The binder covers a patch of strands and loops, edged by short helical segments, on the EIIA type-1 domain of the glucoside-specific PTS EIICBA component from Staphylococcus carnosus. This surface mixes hydrophobic side chains with two histidines and several acidic residues.

Target sequence: DKVFSAKMMGDGIAIKPETGEVVAPFDGKVKMIFPTKHAIGLESKDGIELLIHFGLETVKLDGEGFEILVKENDNIVLGQPLMKVDLNYIKEHADDTITPIIITN

Starting minibinder, 76 residues: SEALRREFLRNSEVGLSIIILYVHQLRQLYAKFRAGDLTDETLGKFIAVADNLRKSIGRLRQLVRDYKARRAREQQ

The predicted pose of the binder on its target:
């Protein structure tokens, strides 16, 4: 789909999630939880920094549909739940569930 | 067109989120400065994040300029 390209915003990929479970992709640390809860910044123990931006046009939901399970500066391990997202709510109220995952360093 | 506007809004949302993340990181690094951490490592990280922020602002600025140009062509 041509609607979004992760390369334009930085190196990364975009995924179409099948569930609303977002889990840690590596061992590391939580660097930022956005006030709107649609995005989370992470750092691996090897120093790789990621932004997970769940869905598109999800900032406008102002946290509705998102449940954050961790806190800023928490240590995290591969597979640890980070947030739960109500996929049906996102599909109904936002533009798309496509989720950019971008390397920010 | 509606497709053009949607593409622009999607990309600018993500672009702005990236910028917000970098600003947050700079604030955290500044807090380290105030706590006495003025090592080359911390100073270097600040410079690197600031460089990334500058690039991200440039990308967002270009995204807006591109949208303006493309919209103008659609309107003749």
């Amino acid at each position: 789909d041509k609607v979004f390209s992760a390369k334009m915003m930085g190196d990364g990929i975009a995924i179409k999630p099948e569930t609303g479970e977002v889990v840690a992709p590596f061992d590391g640390k939580v660097k930022m939880i956005f006030p709107t809860k649609h995005a989370i910044g992470l750092e691996s123990k090897d120093g790789i920094e990621l932004l997970i931006h769940f869905g598109l046009e999800t900032v406008k939901l102002d946290g509705e549909g998102f449940e954050i399970l961790v806190k800023e500066n928490d240590n995290i391990v591969l597979g640890q739940p980070l947030m739960k997202v109500d996929l049906n709510y996102i599909k109904e109220h936002a533009d798309d569930t496509i989720t950019p995952i971008i390397i920010t360093n | 067109s509606e497709a053009l506007r949607r593409e622009f809004l999607r990309n600018s949302e993500v672009g702005l989120s990236i910028i917000i993340l970098y600003v947050h990181q700079l604030r955290q690094l500044y807090a380290k400065f105030r706590a006495g951490d003025l090592t080359d490592e911390t100073l270097g990280k600040f410079i690197a994040v600031a460089d990334n922020l500058r690039k991200s602002i440039g990308r967002l600025r270009q995204l807006v300029r591109d949208y303006k140009a493309r919209r103008a062509r659609e309107q003749q």

The binder's first helix makes most of the contacts, and its second helix adds a few. All structures and effects here come from a model's prediction and assessment of the interface, not from measurement. Target residues are always marked as such; all others are the binder's.

## Step 1: R10Q/N11T/Q25N

With R10Q/N11T/Q25N, all in the first helix, the design is predicted to bind better than the start. Arg10 forms salt bridges with target Asp95 and Asp96. Gln10 gives these up, stays against target Leu56 and adds target Phe4. Thr11, like Asn11, only grazes the target, and the shorter Asn25 keeps the hydrogen bond to target Glu49. His24 and Gln28 gain hydrogen bonds to target Lys31, while Lys45 loses its salt bridge to target Glu49. No single mutation can take the credit, and all three enter the running best.

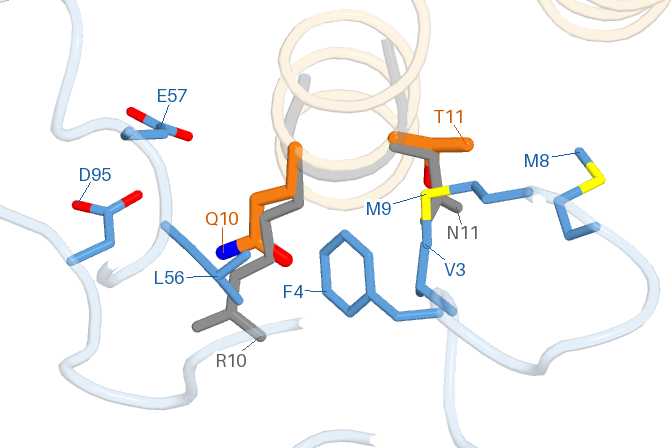
R10Q and N11T near target Phe4, Met9, Leu56 and Asp95, with old side chains gray, new ones orange and target residues blue. The close-ups each come from a single predicted structure, whose polar contacts are dashed; a bond that most other predictions lack is treated as absent in the text.

## Step 2: L9Y/E13N/I20M

The modelled interface deteriorates under L9Y/E13N/I20M, and the set is dropped. Glu13 hydrogen-bonds to the backbone of target Glu57, Thr58 and Val59. The shorter, neutral Asn13 loses these bonds and bonds to target His53 instead. Contacts at positions 9 and 20 are unchanged, so the lost backbone grip is the likeliest cause.

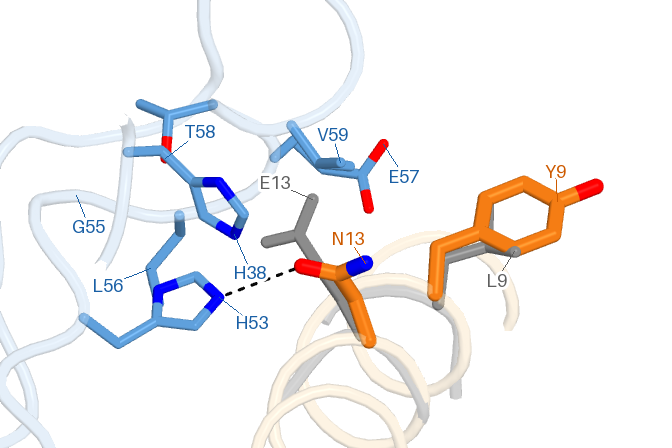
E13N and L9Y beside target His53, Glu57, Thr58 and Val59.

## Step 3: E13K/N52Q

E13K/N52Q is far less likely to bind, by the model, and is not kept. The binder cannot be placed reliably, so there are no new contacts to read. Asn52, in the second helix, is marginal in the running best. Suspicion therefore falls on Lys13, whose amine cannot accept backbone hydrogen bonds as a carboxylate does.

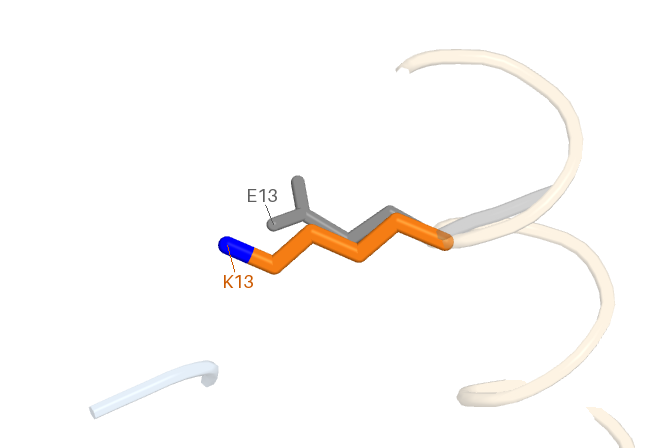
E13K, with the previous binder overlaid on the new pose.

## Step 4: Y22R/Q28D

Y22R/Q28D is expected to be a weaker binder, so the running best stands. Arg22 keeps the tyrosine's hydrogen bond to the backbone of target Thr104 but no longer rests against that residue. Asp28 trades hydrogen bonds with target Lys31 and Glu72 for a salt bridge to the lysine, and His24 loses its bond to the glutamate. Either the missing ring or a new acid near target Glu72 could be responsible.

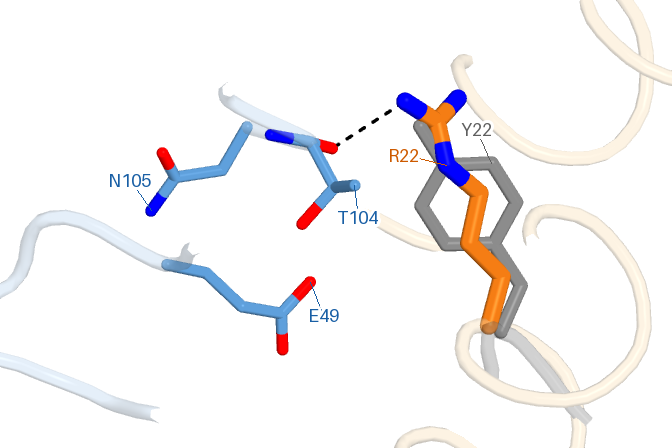
Y22R with target Glu49, Thr104 and Asn105.

## Step 5: R6Y/E7M/S17E

R6Y/E7M/S17E is predicted to be very harmful and is discarded. The model finds no dependable arrangement for the complex. In the running best, Arg6 and Glu7 are peripheral, whereas Ser17 sits against target Phe34 and hydrogen-bonds to target His38. Glutamate may be too long for this central site, though the step does not isolate it.

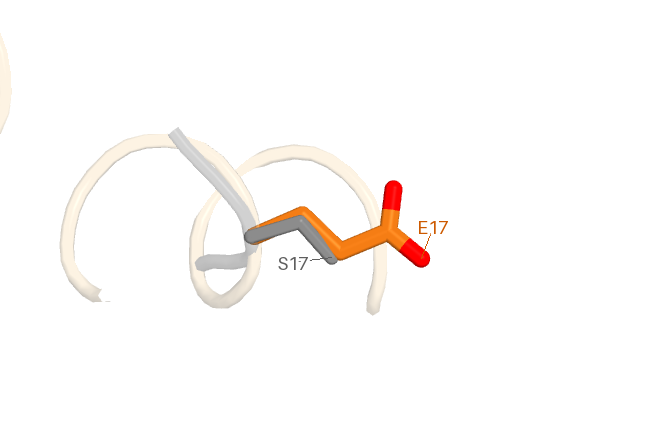
S17E, with the earlier binder superimposed on the new pose.

## Step 6: T11Q/S17D/Y22F

T11Q/S17D/Y22F is predicted to be harmless, but brings no gain and is not carried forward. Asp17 keeps the serine's partners and also bonds to target His53, so a short acid appears to fit here. Phe22 still leans on target Thr104 without the backbone bond, hinting that the ring matters more than the hydroxyl. Gln11 makes firmer contact with target Phe4, and gains could be masking losses.

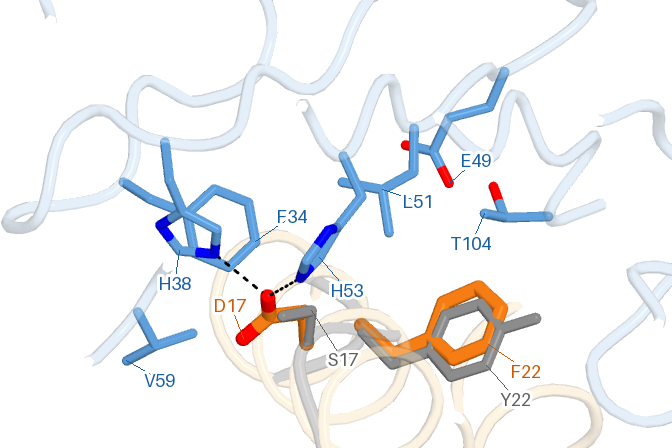
S17D and Y22F among target Phe34, His38, His53 and Thr104.

## Step 7: Y22T/L63Q

The Y22T/L63Q variant is predicted to bind worse and is set aside. The small Thr22 has no lasting contact with the target, losing both the packing and the bond at target Thr104. Ser17 also loses its bond to target His38. Gln63 engages target Met8 more than the leucine does, which makes position 22 the more plausible cause.

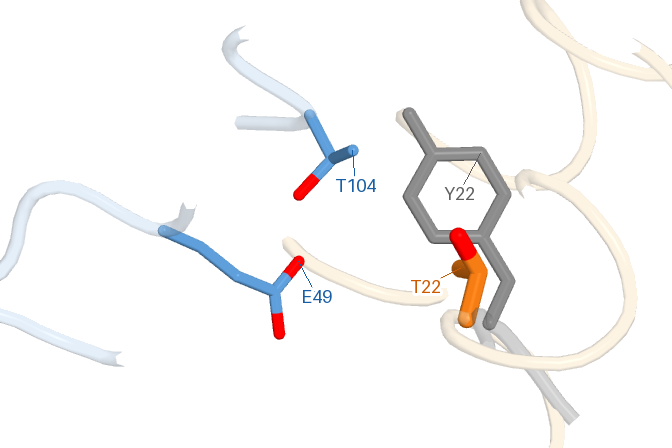
Y22T next to target Glu49 and Thr104.

## Step 8: Q10R/T11N/N52R

Q10R/T11N/N52R leaves predicted binding about the same, and the running best is unchanged. Arg10 recovers its salt bridges to target Asp95 and Asp96 but leaves target Phe4. Asn11 remains marginal, and Arg52 reaches target Asn105. Undoing two mutations from step 1 at no apparent cost might point to Q25N as the useful one, but Arg52 could be compensating.

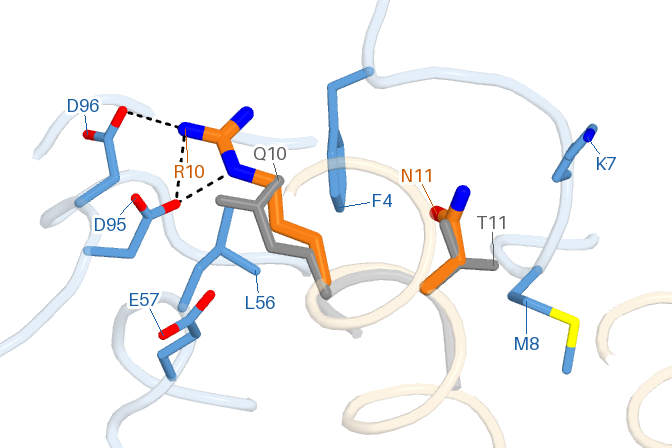
Q10R and T11N near target Phe4, Leu56, Asp95 and Asp96.

## Step 9: T11K/V14I/I18E

By the model, T11K/V14I/I18E makes binding less likely, and it is not retained. Ile18 lies against the hydrophobic target residues Met9 and Ile102. Glu18 puts a carboxylate against target Leu51 and Ile102, probably at a cost in lost hydration. Ile14 keeps target His53 and exchanges target Met9 for target Phe4 and Pro100, while Lys11 has no stable partner. Their separate effects are unknown.

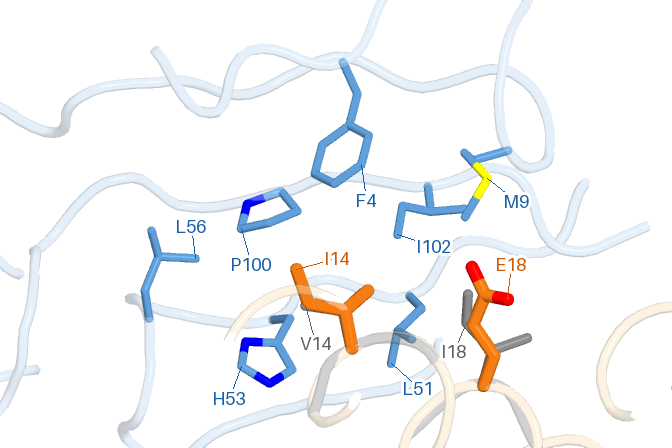
V14I and I18E among target Met9, Leu51, His53, Pro100 and Ile102.

## Step 10: Q10V

On its own, Q10V is predicted to be harmful, so Gln10 stays. Valine retains target Leu56 but loses target Phe4. Arg10 also lacks that contact, yet offers salt bridges in return. The position seems to suit a long side chain that reaches a second partner, and valine's β-branch may also sit poorly in the helix.

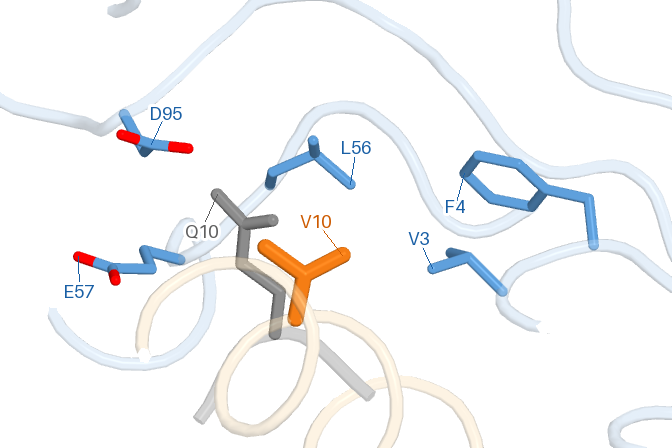
Q10V with target Phe4, Leu56 and Asp95.

## Step 11: T11S/I18K/Q28V

A weaker binder is expected from T11S/I18K/Q28V, and the set is rejected. Lys18 keeps the isoleucine's partners and adds a hydrogen bond to the backbone of target Met9, while Ser11 bonds to the backbone of target Lys7. Val28 loses the glutamine's bonds, and Ser17 and His24 lose theirs to target His38 and Glu72, respectively. Read with step 9, this suggests that charge of either sign is unwelcome at position 18.

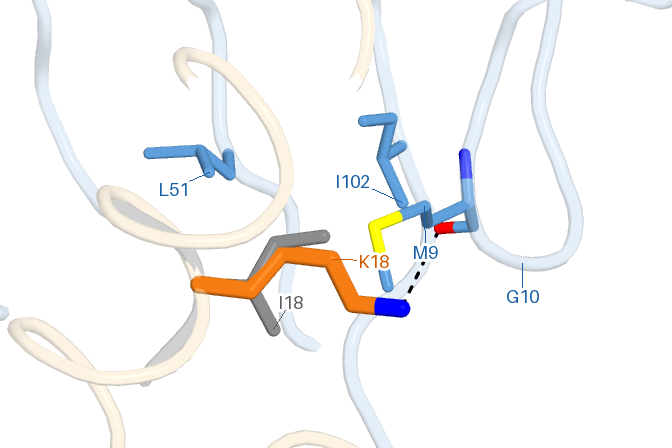
I18K beside target Met9, Gly10, Leu51 and Ile102.

## Step 12: E13Y/H24K/L63Y

E13Y/H24K/L63Y is predicted to bind far worse and goes no further. The modelled placement is too uncertain to interpret. Tyr13 removes the carboxylate that holds the target backbone, and Lys24 replaces a histidine that contacts target Lys31, Met32 and Glu72. Leu63 has little contact to lose. The result fits the earlier losses at position 13, although the other mutations may contribute.

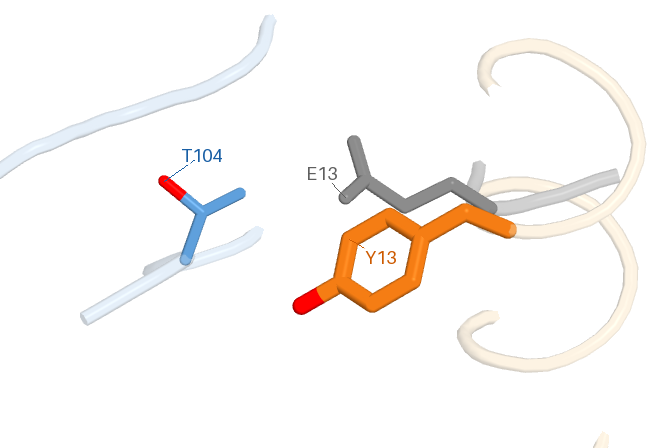
E13Y, with the previous binder laid over the new pose and target Thr104 drawn.

## Step 13: Q28V/T39S

The modelled interface holds roughly steady with Q28V/T39S, and the pair is not adopted. Val28 gives up the bonds to target Lys31 and Glu72, and loop position 39 is out of contact before and after. Those bonds look dispensable, which strengthens the case against Lys18 in step 11.

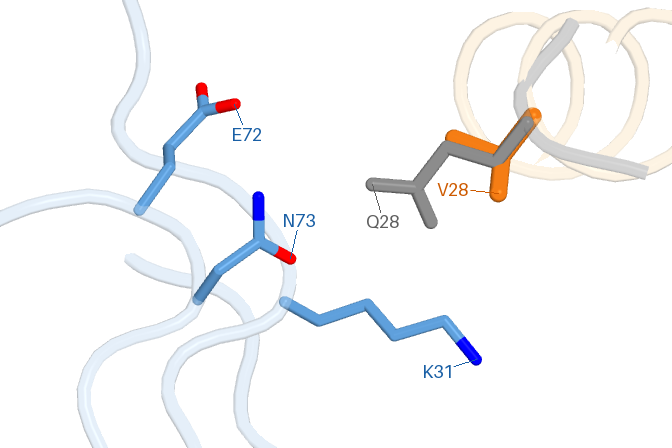
Q28V near target Lys31, Glu72 and Asn73.

## Step 14: I20Q

I20Q alone is predicted to be helpful and joins the running best. Gln20 lies against target Met32 and Phe34 just as the isoleucine does, and Gln28 loses its bond to target Lys31. The contacts do not explain the gain. Possibly glutamine packs with its stem while its amide faces water.

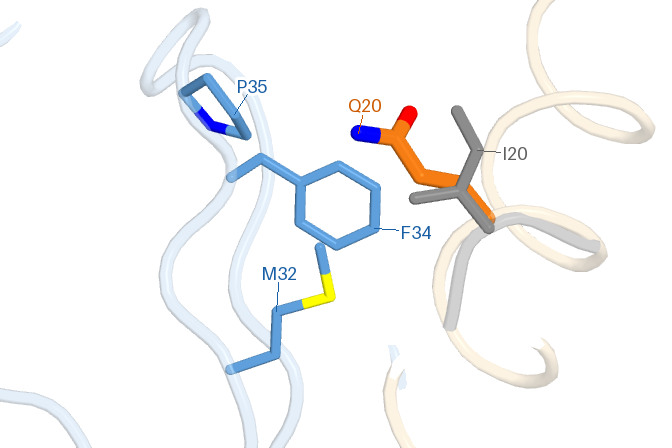
I20Q with target Met32, Phe34 and Pro35.

## Step 15: Y22H/Y30R

With Y22H/Y30R the modelled interface improves, and both mutations are kept. Like tyrosine, His22 rests on target Thr104 and bonds to its backbone, but with a smaller ring. Position 30 has no persistent target contact in either form. Elsewhere, Gln10, Ile18 and Leu21 gain packing, while Arg6 loses a salt bridge and Glu13 its bond to target Val59. His22 is the more direct candidate, but an indirect effect of Arg30 is possible.

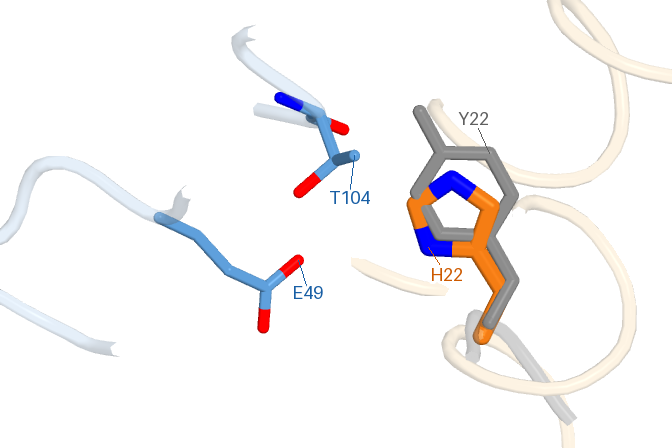
Y22H beside target Glu49 and Thr104.

## The overall best

The best design carries R10Q/N11T/I20Q/Y22H/Q25N/Y30R. It is predicted to bind far better than the start, with a confidently modelled interface.

Final sequence: SEALRREFLQTSEVGLSIIQLHVHNLRQLRAKFRAGDLTDETLGKFIAVADNLRKSIGRLRQLVRDYKARRAREQQ

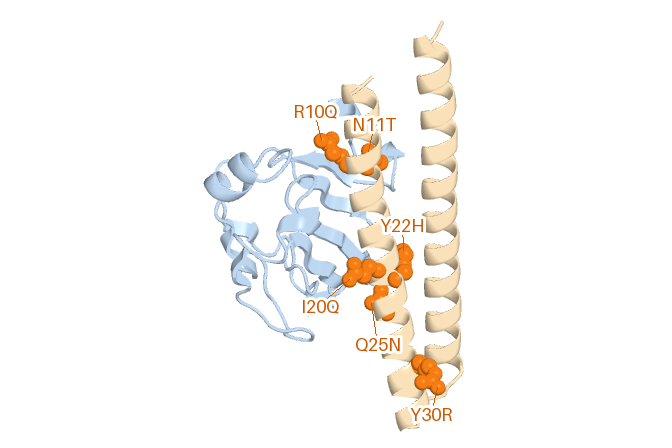
The whole final complex, with the target pale blue, the binder pale orange and side chains that differ from the start as orange spheres.

## What this target wants

The predictions favor a helix that combines polar anchors with a hydrophobic strip. Glu13 holds the backbone of target Glu57 and Thr58, and a short polar residue at 17, serine or perhaps aspartate, meets target His38 and His53. Val14, Ile18 and Leu21 cover target Phe4, Met9, Met32 and Ile102, though Leu21 is never varied.

Around these, the model prefers a long polar side chain at 10, glutamine at 20 and a ring at 22, with histidine in the best design. His24 and Asn25 bond to target Glu72 and Glu49, while position 28 appears more forgiving.

The predictions argue against valine at 10. From combined mutations, and so less certainly, they also argue against replacing Glu13, a long acid at 17, any charge at 18 and losing the ring at 22.